# Shaping a minibinder against a Catenulispora nucleotide hydrolase

The target was oxidized purine nucleoside triphosphate hydrolase from Catenulispora.

Target sequence: MLIATSALLRRTGSDGRPEVLVGLKKTGFGAGLVNCPGGKLEPGESPEEAVVREFMEETGMTLAAGDLTPAAELVFRFPDVPEWEDLRLHYFTATRFAGEPQESEEFAAGWLAEAELPYERMWDDSRLWLPPVLAGEHVVMDVTYAGRSKVASYTRQPSPAG

The starting design was an 84-residue minibinder: MSKKERALEEVREELEREAKQMAKLLGWAMRQGYSKESARKYFVEFVRMKAREYLDDEELIEEVVEEIVEEFAEELEEEMESGQ

Predicted starting complex, target first:
Amino acid sequence: MLIATSALLRRTGSDGRPEVLVGLKKTGFGAGLVNCPGGKLEPGESPEEAVVREFMEETGMTLAAGDLTPAAELVFRFPDVPEWEDLRLHYFTATRFAGEPQESEEFAAGWLAEAELPYERMWDDSRLWLPPVLAGEHVVMDVTYAGRSKVASYTRQPSPAG
Amino acid sequence: MSKKERALEEVREELEREAKQMAKLLGWAMRQGYSKESARKYFVEFVRMKAREYLDDEELIEEVVEEIVEEFAEELEEEMESGQ
Repeated sequence: MLIATSALLRRTGSDGRPEVLVGLKKTGFGAGLVNCPGGKLEPGESPEEAVVREFMEETGMTLAAGDLTPAAELVFRFPDVPEWEDLRLHYFTATRFAGEPQESEEFAAGWLAEAELPYERMWDDSRLWLPPVLAGEHVVMDVTYAGRSKVASYTRQPSPAG
Repeated sequence: MSKKERALEEVREELEREAKQMAKLLGWAMRQGYSKESARKYFVEFVRMKAREYLDDEELIEEVVEEIVEEFAEELEEEMESGQ
């Protein structure tokens, strides 16, 4: 099972609307989709350390591990795609960060109003767990895909105490 | 129309749908500072990537890519300008 991490940066836009940092994944796994910056853990990294590193690499932005709030724990299974490993994703939110998103070879990042999130251009699971996360809930969820692109089933688990 | 021609037409229709969605997303990216040159380049690369999901023949792939990119050239420019 692969272990990965990602973070949803949140701010209030200049028009007063809540905004989130997302980007167009340009290459690799999920190319052509919108998602939050993130990636796989390296050996010896905590999830927090990995997302801080991935944000610098993908966007040039600086996060502090201590400013990350755990928001979701997700497990993804792809029984119809034998070349894809199952994936555990540690998902964080943050409202403290530095810098502006810079385009990279892998990612074109920018701010988007929460109400304008393009769920049809995101991984199909996003519509299941992003709304409760944006509402302030912590989500623990197991997700099974049919093929490469559609959720076949999911189960929301109780979140750990504390 | 032959089975082969119908199958290719179904691929073209799917690629057109994907291209339309990507043009709109690139309009958003331009409003975030993504360069117009990078957006045009990526649009071509995206269409090629998607065509390879359906087709194996590189000559046919490039023909389809060229056709789709030409078809959406005006719409891509309009999306990039609407963020001005």

The site combined strands and loops. The target's strands presented nonpolar residues, including V22, L24, V34 and L112, while its loops carried the small A31 and G32 and the charged K26, E103, E120 and R121. The binder faced this surface with helix 1, helix 2 and the loop between them.

Every structure and outcome described here was computed, and none rests on a binding measurement. In each trial, a script made mutations in the running best, and the variant was compared with that design.

## Trial 1: M22L and W28T

With M22L and W28T, both in helix 1, the design ranked far worse. Binder M22 had rested against target L24 and G32. Binder W28 had covered target V22, G110 and L112 and hydrogen-bonded to the backbone of W111. The variant could not be placed reliably on the target. Threonine lacks the reach and broad face of tryptophan, a plausible cause, although M22L may have contributed.

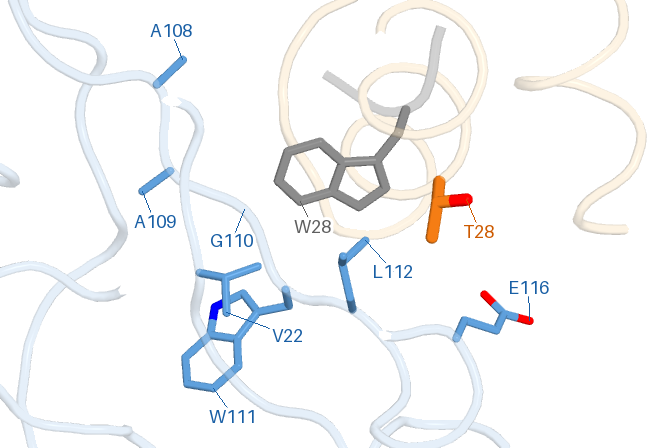
W28T near target V22, G110, W111 and L112, with the old side chain gray, the new one orange and target residues blue. In every panel, a dashed line is a polar contact in that particular model; only those that persist from model to model count as bonds in the text.

## Trial 2: Y34G and F46D

Y34G and F46D left predicted binding about the same. In the binder's loop, Y34 had contacted target K26, E103 and A108, whereas glycine only grazed E103. In helix 2, F46D exchanged contact with target G32 for a salt bridge to target R121, which lost its salt bridge to binder E18 and its hydrogen bond to binder Q21. Gains and losses may have cancelled, and neither mutation was kept.

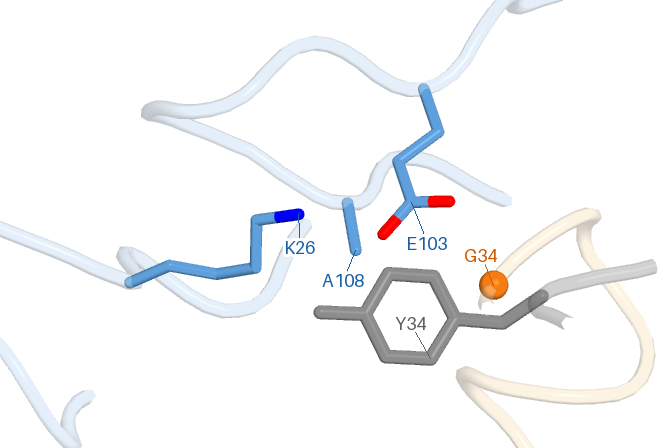
Y34G beside target K26, E103 and A108.

## Trial 3: L26I and Y42R

Predicted binding was far weaker after L26I and Y42R. Binder L26, in helix 1, had only brushed target L24, while Y42, in helix 2, had lain against target L24 and K26. No dependable binding mode emerged. Arginine would bring a positive charge beside a leucine and a lysine, probably suiting neither, but its effect was not separated from that of L26I.

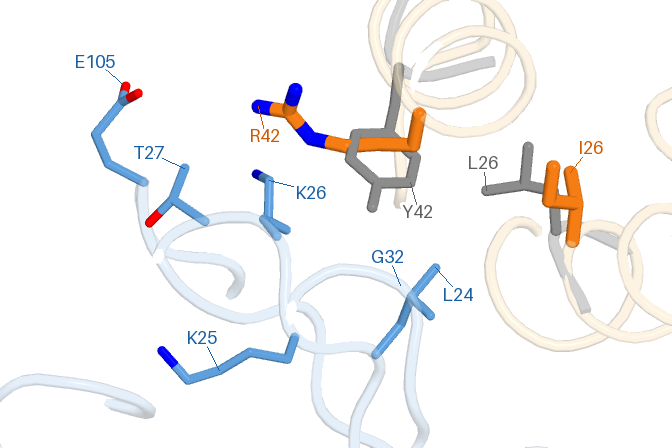
Y42R and L26I near target L24, K26 and G32.

## Trial 4: M22T and W28K

The predicted effect of M22T and W28K was negative. Threonine shortened the binder side chain that had reached target L24 and G32, and lysine put a flexible, charged chain where a ring had met target V22, G110 and L112. The variant's placement was uncertain. As in trial 1, lost nonpolar coverage was a reasonable explanation, with the two positions again confounded.

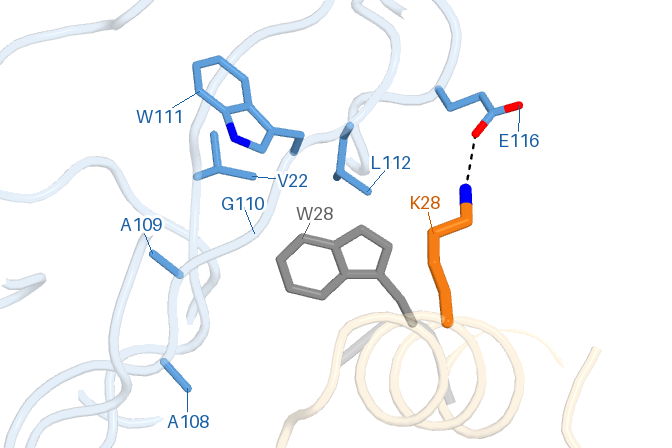
W28K facing target V22, G110, W111 and L112.

## Trial 5: L25K and Y42G

L25K and Y42G were predicted to impair binding severely. Binder L25, in helix 1, had sat against target L24 and V34, and binder Y42 against target L24 and K26. The new contacts could not be assigned. Adding charge at one position and removing the ring at the other probably deprived target L24 of hydrophobic partners from both helices.

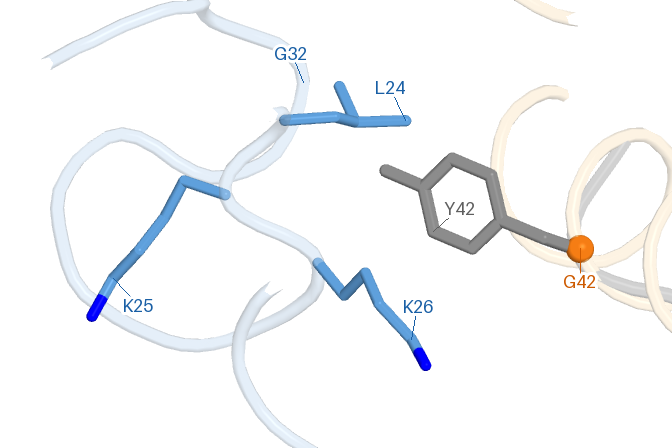
Y42G near target L24, K26 and G32, with the variant laid onto the earlier design's pose.

## Trial 6: L25W and M49V

The variant carrying L25W and M49V ranked far worse. The binder's leucine had fitted against target L24 and V34, and M49, in helix 2, had reached target A31. No convincing complex was obtained. Tryptophan may have been too bulky despite being hydrophobic, or the branched valine may have been too short and less suited to a helix.

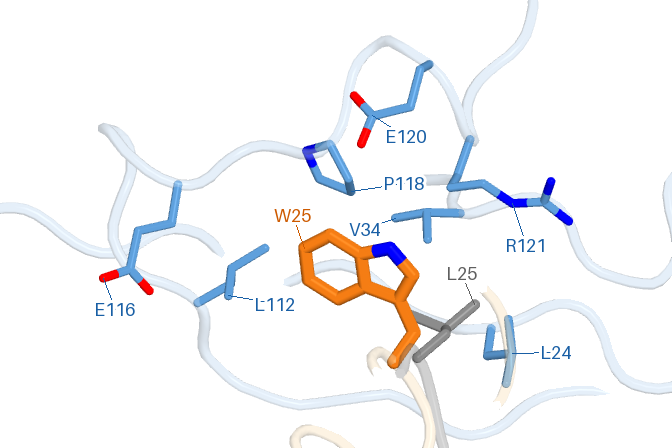
L25W among target L24, V34, L112 and R121.

## Trial 7: K20P and Y42F

K20P and Y42F made predicted binding far stronger, and this design became the running best. Binder position 20, in helix 1, had no consistent target contact before or after. Where binder Y42 had met target L24 and K26, F42 met L24, G32 and L33. The pose shifted, adding packing between binder W28 and target W111 and between binder E18 and target R121, while binder Q21, M22 and M49 lost earlier contacts.

Removing the hydroxyl may have let the ring settle onto a less polar patch. However, proline can bend a helix and could have caused the shift, so the gain belonged to the pair.

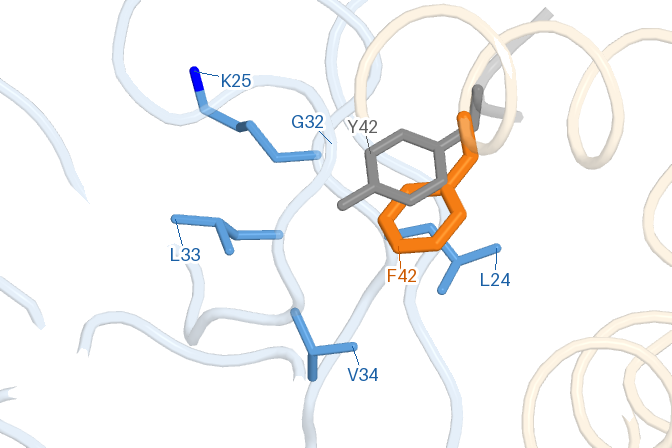
Y42F near target L24, G32 and L33, with the old binder laid onto the new pose.

## Trial 8: A29K and E53K

A29K and E53K had a strongly negative predicted effect. Binder A29, in helix 1, had made glancing contact with target L24, and E53, in helix 2, had hydrogen-bonded to target S149. The variant's orientation remained unresolved. Lysine may have crowded the space near target L24, since a small residue with little contact does not necessarily have room to grow. Losing the glutamate's hydrogen bond could also have mattered.

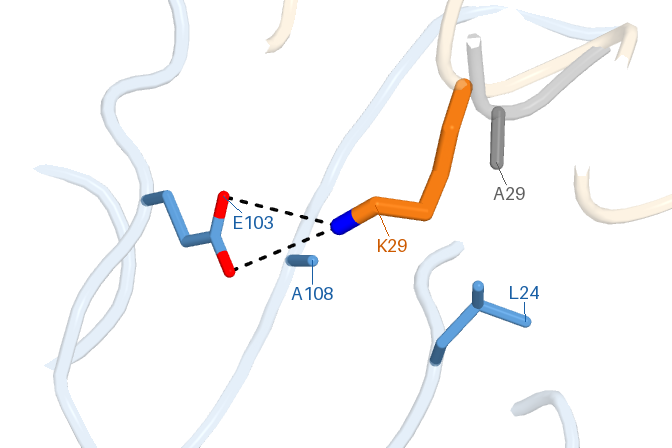
A29K beside target L24, E103 and A108.

## Trial 9: L25R and S38Y

After L25R and S38Y, the design ranked far worse. Binder L25 had contacted target L24, V34 and R121, while S38, in helix 2, had hydrogen-bonded to target K26 and E103. The modelled complex was too uncertain to interpret. Arginine would place charge on a nonpolar patch beside another arginine, and tyrosine probably could not reproduce the short polar contacts of serine.

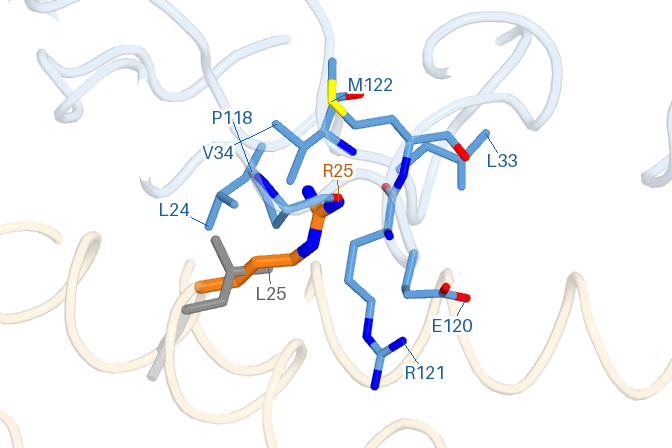
L25R near target L24, V34 and R121, with the variant laid onto the earlier design's pose.

## Trial 10: L25Y and E45Q

Predicted binding became much weaker with L25Y and E45Q. The binder lost its leucine against target L24, V34 and R121, and the charge of E45, which had leaned on target A31 from helix 2. No trustworthy pose resulted. Together with the earlier lysine, tryptophan and arginine variants, this suggested that position 25 needed a moderately sized aliphatic residue, although each came with a second mutation.

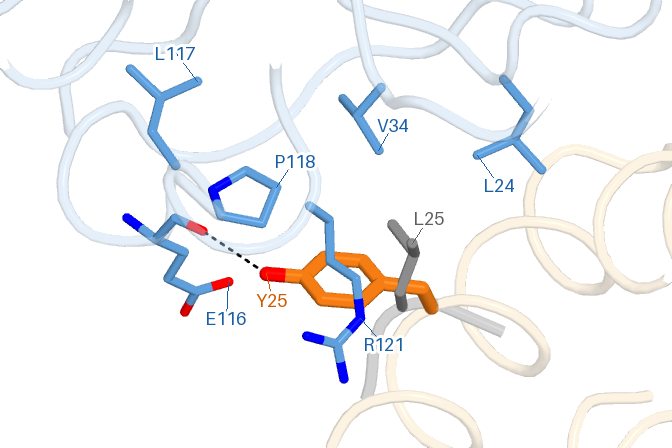
L25Y next to target L24, V34 and R121.

## Trial 11: K41R and F42M

K41R and F42M, neighbours in helix 2, were predicted to impair binding greatly. Binder K41 had lain along target K26, and R41 hydrogen-bonded to that residue's backbone. Binder M42 retained the contacts with target L24 and G32 but lost L33. A flexible methionine may have been a poor substitute for a flat ring, though arginine could have carried its own cost. A new hydrogen bond did not guarantee a gain.

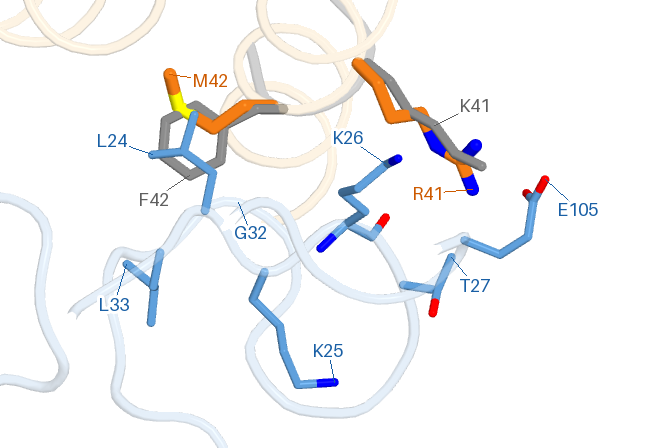
F42M and K41R with target L24, K26, G32 and L33.

## Trial 12: E18Y and F46L

The predicted effect of E18Y and F46L was about neutral, and they were not retained. In helix 1, binder E18 had formed a salt bridge with target R121 while lying near the like-charged E120. Y18 instead rested against target E120, and binder E14 took over the bridge, perhaps compensating. Binder L46 preserved the phenylalanine's contacts with target G32 and R121.

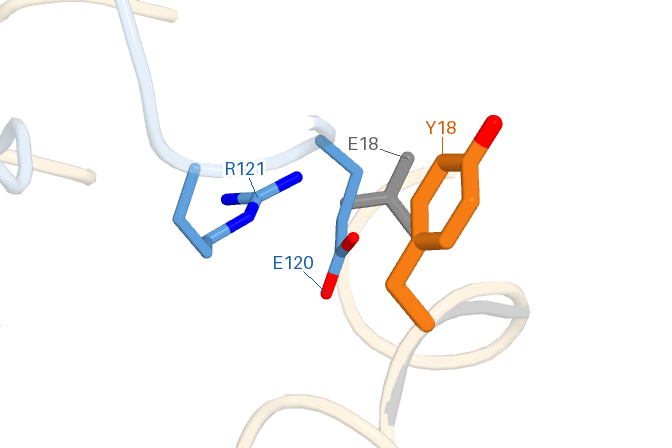
E18Y beside target E120 and R121.

## Trial 13: S38K and R52L

S38K and R52L, both in helix 2, gave a design that ranked far worse. Binder S38 had hydrogen-bonded to target K26 and E103, whereas R52 had scarcely reached target R148. The variant found no well-defined position. Although lysine might pair with target E103, its length and possible repulsion from K26 made it a plausible source of trouble, without excluding R52L.

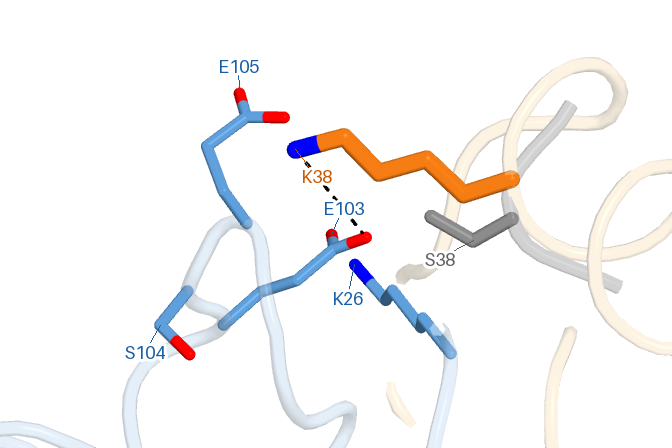
S38K near target K26, E103 and E105.

## Trial 14: K41P and E45L

With K41P and E45L, predicted binding was far weaker. Binder K41 had contacted target K26, and binder E45 target A31, but their replacements could not be located with confidence. Proline lacks the backbone hydrogen used in helical bonding and may have distorted helix 2 right beside F42. The share due to E45L remained unknown.

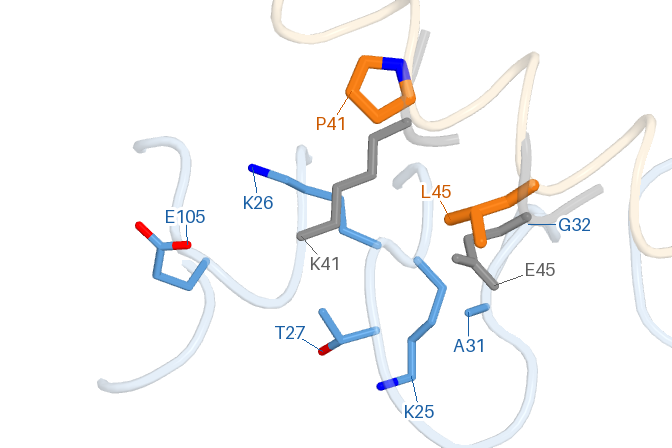
E45L and K41P near target K26, A31 and G32.

## Trial 15: E18K and R52K

The design with E18K and R52K ranked worse. Reversing the charge at binder position 18 traded the salt bridge with target R121 for one with E120, while leaving the lysine against R121. Binder K52 lay close to target R148, which the original arginine had only skimmed. Repulsion from these target arginines may have outweighed the new bridge.

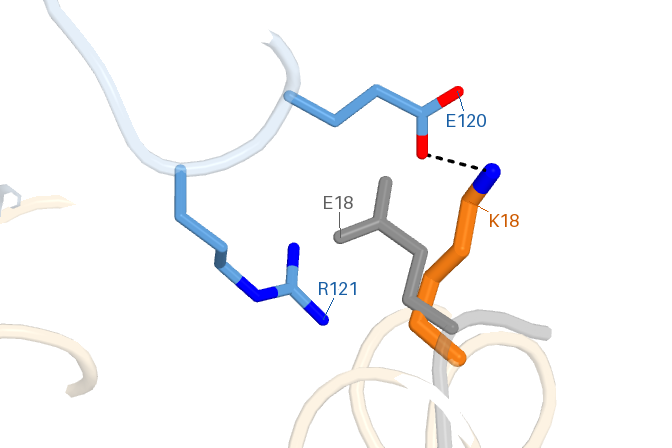
E18K with target E120 and R121.

## Trial 16: S38T and F46H

S38T and F46H were predicted to improve binding, and both entered the running best. Binder T38 kept the hydrogen bond to target E103 and added packing against it, while the bond to K26 was lost. Binder H46 gave up contact with target R121 but stayed against G32 and hydrogen-bonded to its backbone. Both helix 2 residues thus combined close fit with a polar contact, and either or both could explain the gain.

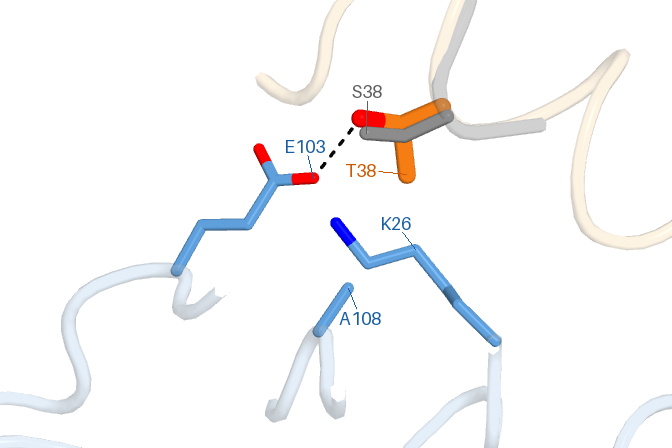
S38T beside target K26, E103 and A108.

## Trial 17: K41D and M49S

K41D and M49S weakened predicted binding. In the running best, binder K41 lay against target K26, and binder M49 reached target L33. D41 made no persistent contact, despite its charge being opposite to that of target K26, and S49 only brushed target A31. Both replacements were probably too short to maintain the packing.

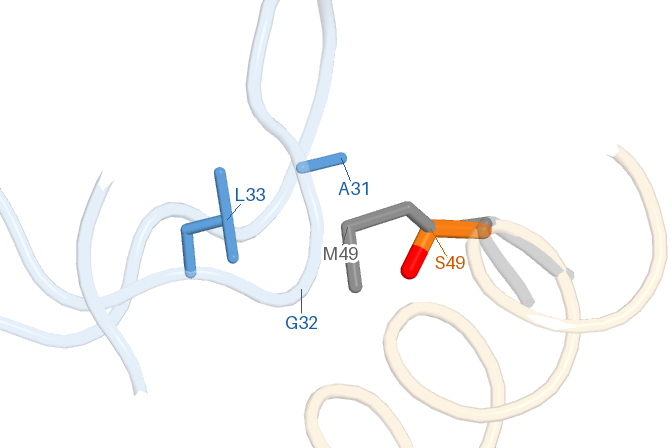
M49S near target A31, G32 and L33.

## Trial 18: Q32E and E45D

For Q32E and E45D, the predicted effect was strongly negative. Binder Q32, in helix 1, had rested on target G110, and binder E45 on target A31. No reliable arrangement was found, and the old contacts did not readily explain so large a loss. Burying a new charge at position 32 or shortening the reach at 45 were possible causes.

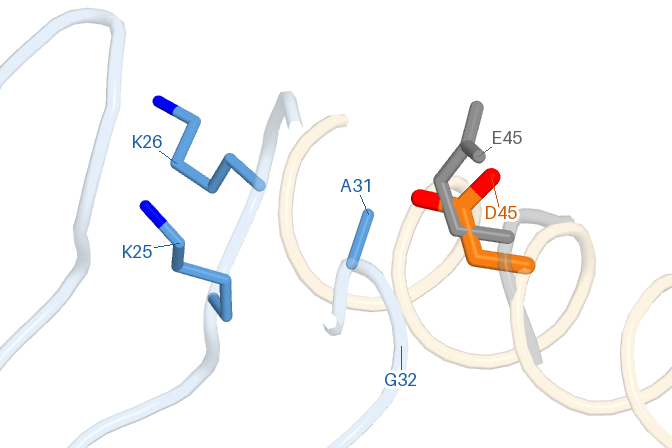
E45D near target K26, A31 and G32.

## The final design and what the target favored

The overall best was the design from trial 16, carrying K20P, S38T, Y42F and F46H. It ranked far better than the start, and its interface was predicted with confidence.

Final sequence: MSKKERALEEVREELEREAPQMAKLLGWAMRQGYSKETARKFFVEHVRMKAREYLDDEELIEEVVEEIVEEFAEELEEEMESGQ

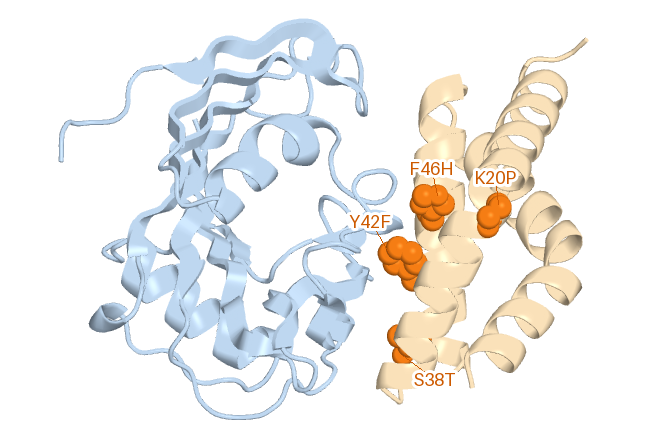
The whole final complex, with the target pale blue, the binder pale orange and side chains that differ from the start as orange spheres.

Because mutations came in pairs, preferences at single positions remained inferences. The predictions favored a hydrophobic centre on the binder: leucine at 25 against target L24 and V34, tryptophan at 28 across target V22 and G110 to L112, and phenylalanine at 42 against target L24, G32 and L33.

Around that centre, they favored a small hydroxyl-bearing residue at binder position 38 for target E103, and a side chain at 46 able to hydrogen-bond to the backbone of target G32. Binder Q32, K41, E45 and M49 supplied the reach to meet target G110, K26, A31 and L33, respectively. An acidic partner for target R121 recurred, although binder positions 18, 34 and 46 tolerated some substitution.

The predictions argued against charged or aromatic residues at binder position 25, loss of the rings at 28 and 42, large side chains at 29 and 38, proline at 41, shortening at 41, 45 or 49, and lysines facing the target's arginines.